The target was the small ribosomal subunit protein uS9 from Elusimicrobiota: MGKNEAVRATGRRKNAIAQVRVLPKGEGKITVNAKPVEIYFNGLPHQVRDVRSPLEVIESAKGNDYVVKVIGGGISGQAGAARHAIARALVKVDEKNKKALKAAGFLTRDPRMVERKKSGQPKARKRFQYSKR

The starting binder was a 120-residue nanobody: QVQLQESGGGLVQAGGSLRLSCAASGSISLGLFVGWYRQAPGKQRELLASIIDGRRPDYADSVKDRFTISRDNAKNTVYLQINSLKPEDTAVYYCNSQSFPGWDEIDDYWGQGTQVTVSS

Predicted starting complex, target first:
Amino acid sequence: MGKNEAVRATGRRKNAIAQVRVLPKGEGKITVNAKPVEIYFNGLPHQVRDVRSPLEVIESAKGNDYVVKVIGGGISGQAGAARHAIARALVKVDEKNKKALKAAGFLTRDPRMVERKKSGQPKARKRFQYSKR
Amino acid sequence: QVQLQESGGGLVQAGGSLRLSCAASGSISLGLFVGWYRQAPGKQRELLASIIDGRRPDYADSVKDRFTISRDNAKNTVYLQINSLKPEDTAVYYCNSQSFPGWDEIDDYWGQGTQVTVSS
Repeated sequence: MGKNEAVRATGRRKNAIAQVRVLPKGEGKITVNAKPVEIYFNGLPHQVRDVRSPLEVIESAKGNDYVVKVIGGGISGQAGAARHAIARALVKVDEKNKKALKAAGFLTRDPRMVERKKSGQPKARKRFQYSKR
Repeated sequence: QVQLQESGGGLVQAGGSLRLSCAASGSISLGLFVGWYRQAPGKQRELLASIIDGRRPDYADSVKDRFTISRDNAKNTVYLQINSLKPEDTAVYYCNSQSFPGWDEIDDYWGQGTQVTVSS
């Protein structure tokens, strides 16, 4: 069964965190915290579109279902975290997906701030870094 | 048994300050995410400030620069300093703690709330 070998990934947007598990042989269904994505984000169609957008970039992704759990942040941040998690999971499903997802901006935690230089470069966070490397 | 316990609310004049505390007790530790919310009568809860363990806080625009969240893992407590209070800040303030104990699970705990009333 694919559950034990299911592809898993995390995503983040601000203080929202998402975990996704990809279920193969699906129909493109997405659940968020045990609710259909449309129900979870009811009244906020932009959030549903955000979460689903990796499936519009990667057509083969519509052949999977996605179980997403989110915590933290607000509704907008949770949608961004979920999108990020799904995109990262799709790269794990097939490395060939990376180019299109990266070009769409779905592999960054904050797509509005693509060039933020916060992506874990240790030198930017260690102001006492010496030239000993 | 109480899982999260808020304190520090009360009546304060406009322009005043309060420090709210949220202590985790019993069988839980503070989760990866901790957020402070408020709810005025007849309105939905709104997220004001949040912190992921080891990361920078995040704030709603409406309270940015007036509110400060901090986290003390040794005391299993999170704080919300609320300064320059306005009558529109009057609400019940709630603490929320969330984590992922596993891939298919969410821990989600709420306190009972503490009333903040700001008089003009």

The site comprised target strands carrying I17, Q19, R21, K69 and I71, with adjoining loops at N15 and G72. The nanobody's CDR3 lay across the strands, while CDR1 and CDR2 met I17 and the loops. Numbering is sequential along each chain. No experiment stood behind these structures or binding outcomes; all were predictions.

The first design, carrying I52L and P57H in CDR2, was predicted to grip the target more tightly than the starting binder. Leucine rested against target N15 and I17 as isoleucine had, and position 57 still only grazed N15. Nearby, binder R56 gained contact with target K14, and binder R55 no longer sat close to target R12, which may have eased repulsion. Both replacements were kept.

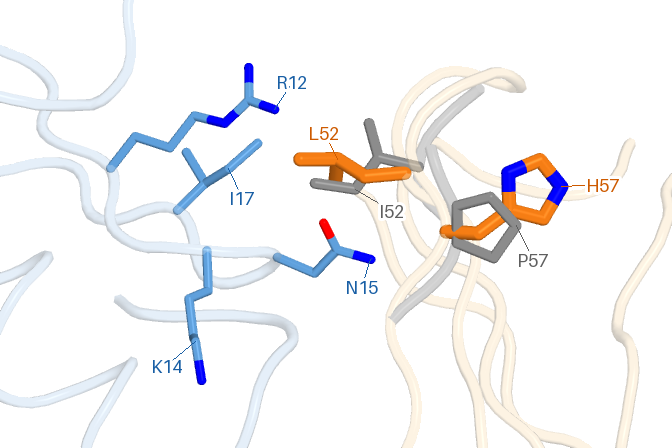
I52L and P57H near target K14, N15 and I17, with old side chains gray, new ones orange and target residues blue. Only one of the repeated predictions is pictured each time, with dashes for its possible hydrogen bonds; the text counts only contacts that most of the models share.

With G102L and D104E in CDR3, modelled binding was far looser than for the best design so far. Leucine, like glycine, hardly reached target Q19. Glutamate made a backbone hydrogen bond to target K69 but lacked the aspartate's salt bridge to R21, so conserving the charge did not conserve the interaction. The pair was dropped.

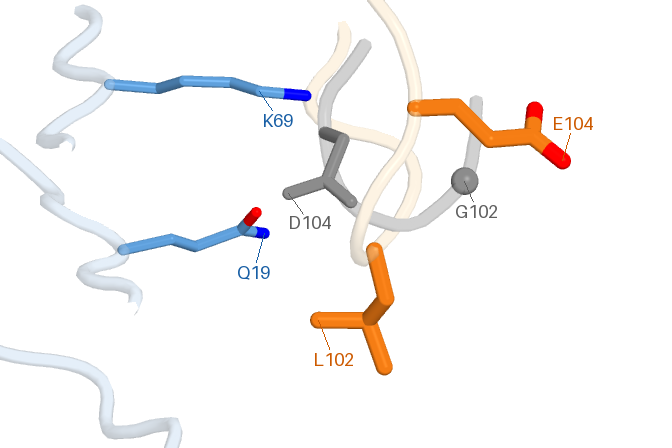
G102L and D104E beside target Q19 and K69.

The variant with R55H in CDR2 and Q98Y in CDR3 was expected to lose much of its affinity. R55 had lacked a steady partner, whereas Q98 had touched target I71 and hydrogen-bonded to the G72 backbone. A bulky ring may not have fitted there, but the variant could not be placed reliably and was discarded.

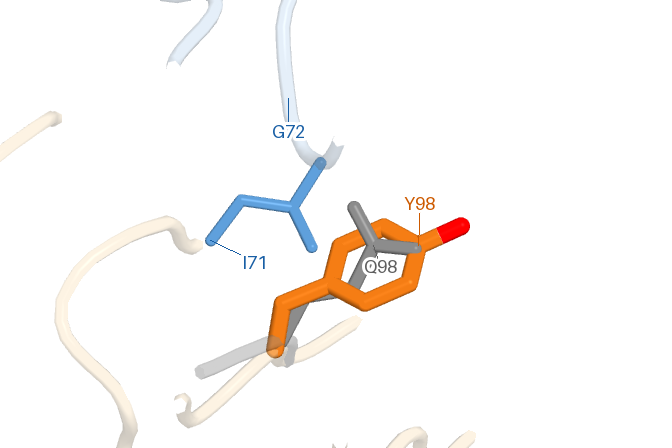
Q98Y superimposed on the earlier pose, beside target I71 and G72.

When R56K in CDR2 and F100L in CDR3 were present, the binder's predicted hold loosened. The phenylalanine had spanned target I17, A18, Q19, K69, V70 and I71; leucine reached only Q19 and I71, suggesting that this surface suited a broad, flat ring. Lysine kept the backbone hydrogen bond to target N15 but lost contact with K14. Neither was kept.

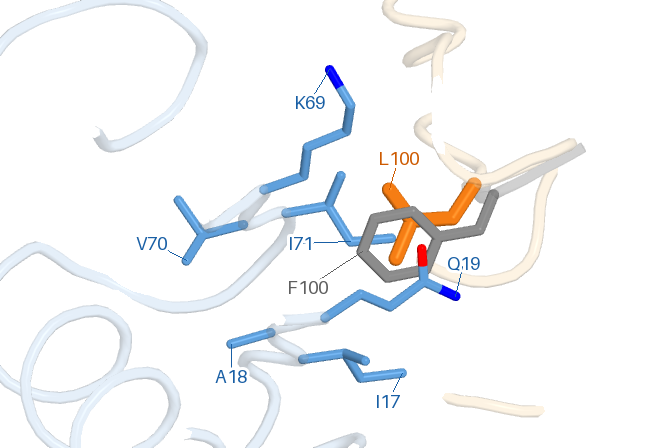
F100L against target I17, Q19, K69 and I71.

The CDR2 variant L52I with R55V lost computed affinity and was set aside. Isoleucine still touched target N15 and I17, and position 55 remained without a steady partner. Binder F33 lost target N15, while binder D53 gained a salt bridge to target R12. These mixed changes did not clearly explain the result.

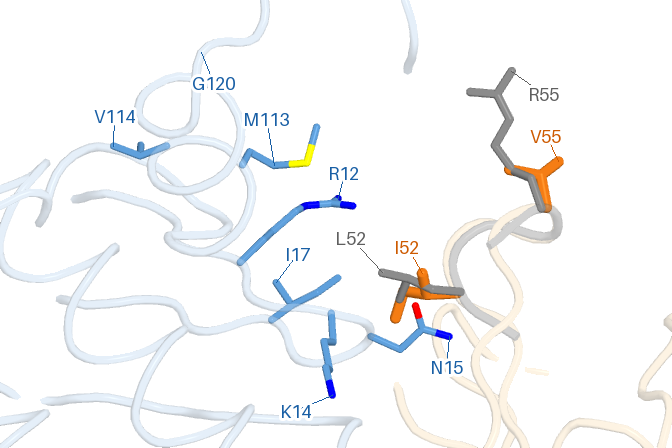
L52I and R55V with target R12, N15 and I17.

Relative to the best design so far, F33M in CDR1 and D104P in CDR3 greatly weakened the modelled association. Proline gave up the salt bridge to target R21. Methionine kept the ring's partners, target N15 and G72, and added I71, but the binder shifted, and its L32, L47 and L52 lost contacts. The pair was rejected.

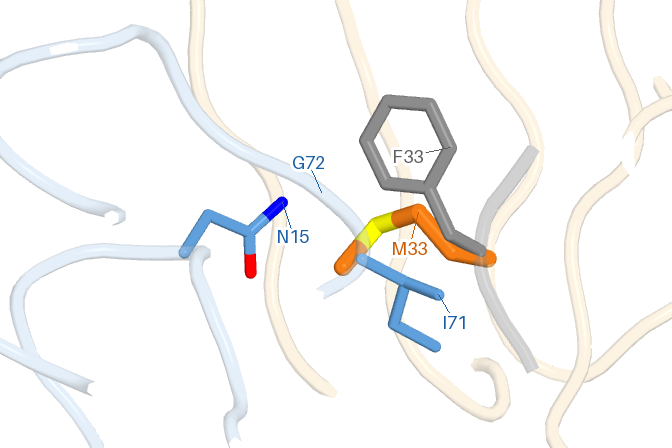
F33M beside target N15, I71 and G72.

The form bearing L52V and D58Y in CDR2 was predicted to grip far less tightly and was dropped. Valine retained target N15 and I17, and tyrosine leaned on N15, which aspartate had only brushed. However, binder F33 lost target N15 and binder R56 lost target K14, perhaps because the replacements disturbed the fit around that loop.

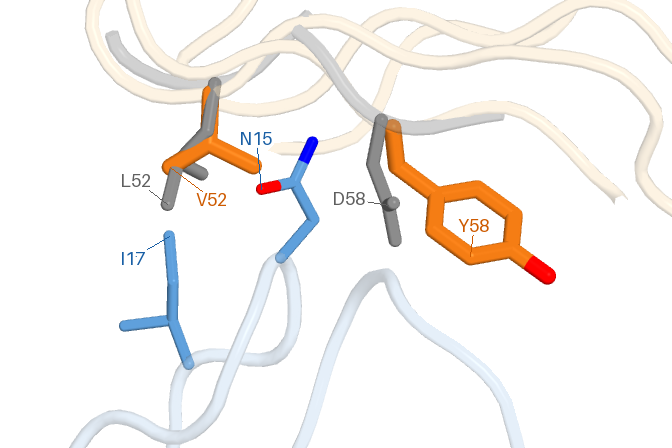
L52V and D58Y beside target N15 and I17.

For L32Q and F33Y in CDR1, the prediction was tighter binding. Glutamine lay against target I17 as leucine had, and tyrosine preserved the ring's contacts with N15 and G72. The unchanged partners left the gain unexplained, although added polar groups may have suited this partly polar surface. Both were carried forward.

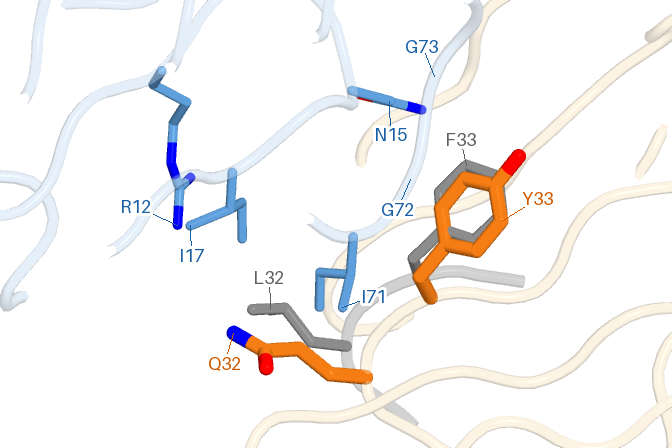
L32Q and F33Y near target N15, I17 and G72.

The CDR3 variant D104W with I106M was expected to gain affinity. In place of the salt bridge to target R21, tryptophan spread over Q19, V20, R21, V67, V68 and K69, with backbone hydrogen bonds to Q19 and K69. Arginine and lysine have long hydrocarbon stems, and covering these may have outweighed the lost ion pair. Methionine kept target I71 but released K69. Both replacements were adopted, their separate shares unknown.

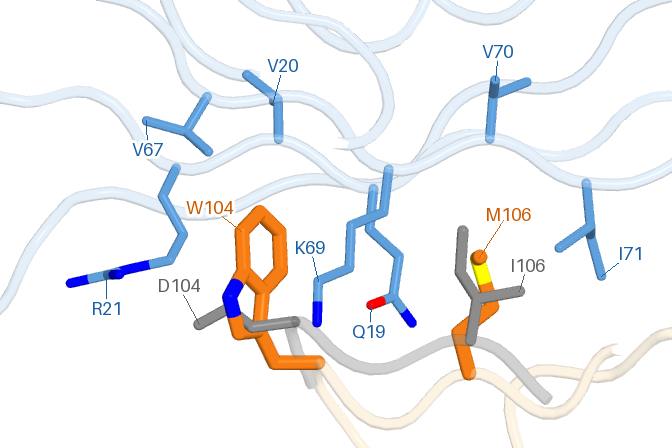
D104W and I106M against target Q19, R21, V67, K69 and I71.

With Y33R and F100Q in place, the binder's computed hold loosened sharply, and no dependable placement emerged. The tyrosine had covered target N15 and G72, and the phenylalanine the strands around I17 and I71. Exchanging both rings for flexible polar chains probably removed important packing, and the pair was discarded.

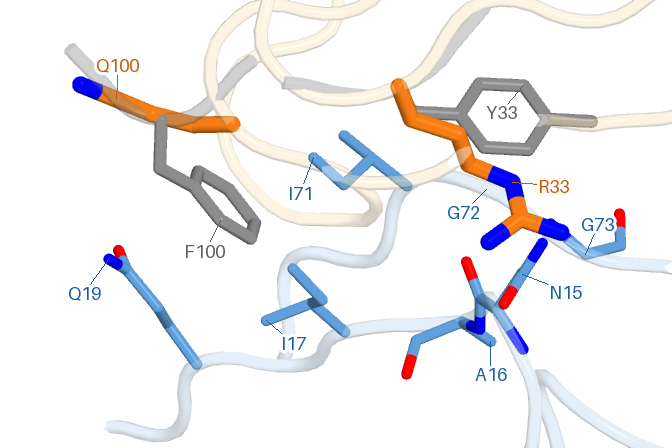
Y33R and F100Q superimposed on the earlier pose, near target N15, I17, I71 and G72.

The design combining R56K with W103P in CDR3 lost predicted affinity and was not kept. Tryptophan had covered target R8, A9 and Q19, whereas proline merely skimmed R8, and neighbouring binder W104 lost its backbone bond to Q19. Lysine still engaged target N15 but approached the like charge of R109. Either replacement could have been responsible.

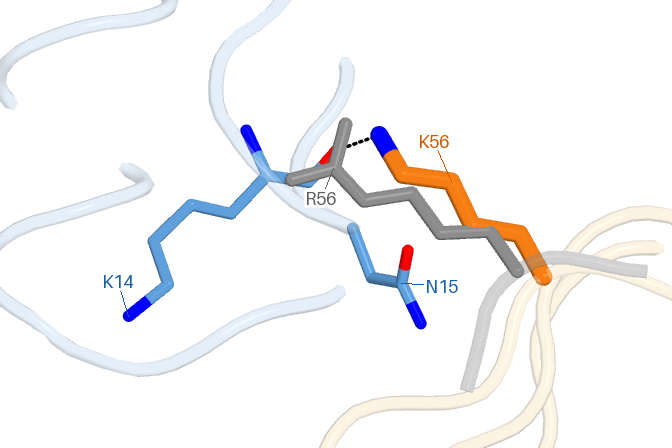
R56K beside target K14 and N15.

Compared with the best design so far, Y33K and L52Y severely weakened the predicted association and were rejected. Both old side chains had touched target N15. Losing one ring while crowding in another may have spoiled that fit, but the variant's position was too uncertain to tell.

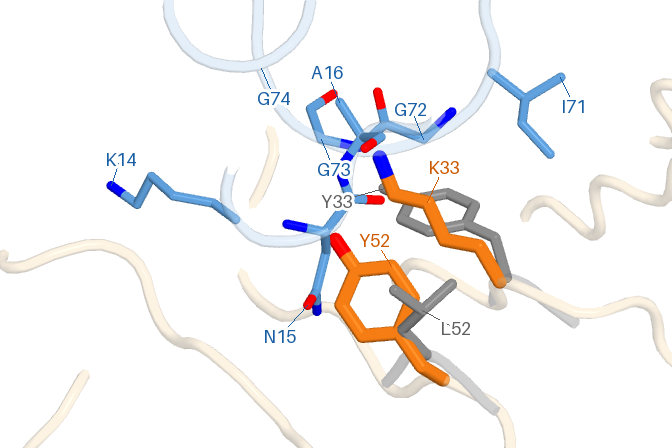
Y33K and L52Y superimposed on the earlier pose, near target N15 and G72.

The W103Y and W104D form gripped far less tightly in the model and was dropped. Aspartate formed salt bridges to target R8 and R21, but the broad coverage by W104 vanished, and tyrosine at 103 scarcely reached R8. Complementary charge apparently could not substitute for the paired tryptophans.

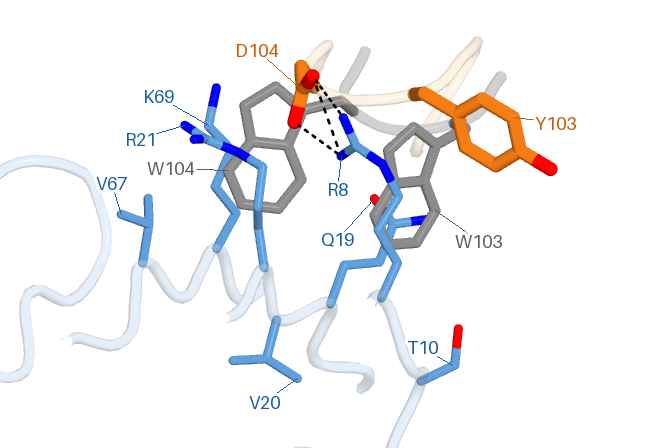
W103Y and W104D near target R8, Q19, R21 and K69.

For Y33F with L52G, computed binding was looser. Phenylalanine kept target N15 and G72, while glycine, lacking a side chain, all but lost N15. That gap was a plausible cause, though the missing hydroxyl may also have mattered. Neither was retained.

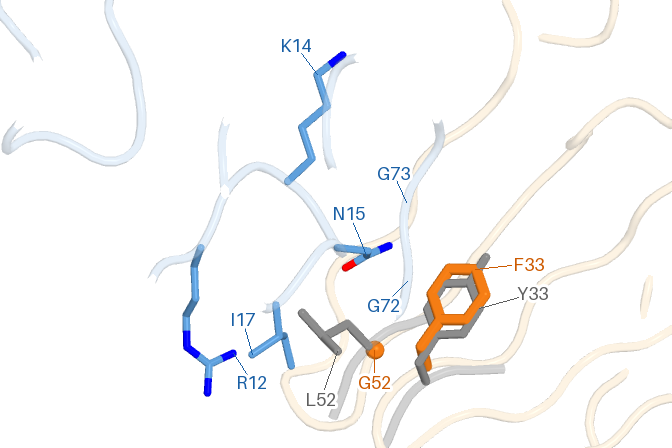
Y33F and L52G near target N15, I17 and G72.

The Y33L and M106N variant was expected to suffer a large loss of affinity and was discarded. It removed the ring from target N15 and G72 and replaced the methionine on I71 with a short amide. Poorer packing was a likely reason, but no trustworthy arrangement was available to confirm it.

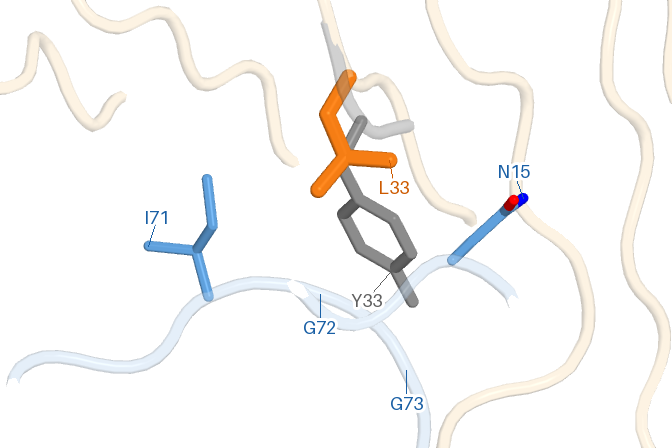
Y33L beside target N15, I71 and G72.

The best design overall, predicted to bind far better than the start and with a confidently modelled interface, carried L32Q, F33Y, I52L, P57H, D104W and I106M: QVQLQESGGGLVQAGGSLRLSCAASGSISLGQYVGWYRQAPGKQRELLASILDGRRHDYADSVKDRFTISRDNAKNTVYLQINSLKPEDTAVYYCNSQSFPGWWEMDDYWGQGTQVTVSS

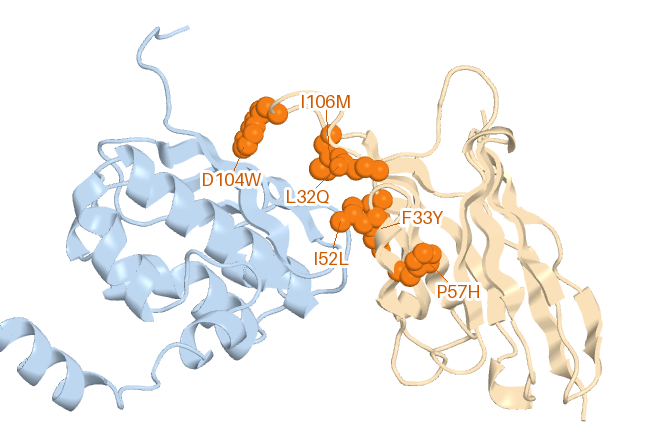
The final complex, with the target pale blue, the binder pale orange and the side chains changed from the start as orange spheres.

Although paired replacements left individual contributions uncertain, the predictions favored large aromatic side chains across the target's strands, supplied by binder F100, W103 and W104. Binder Q32, Q98 and M106 gathered at target I71, with Q98 also hydrogen-bonding to the G72 backbone. Around target N15, they favored an aromatic ring at binder position 33, leucine at 52 and arginine at 56, supported by a hydrogen bond from binder S50 and a salt bridge from binder D53 to target R12. They disfavored designs that removed the rings, put a bulky residue at 98, or placed a beta-branched, tiny or aromatic residue at 52. Despite the site's many basic residues, broad packing at 103 and 104 fared better than trading it for salt bridges.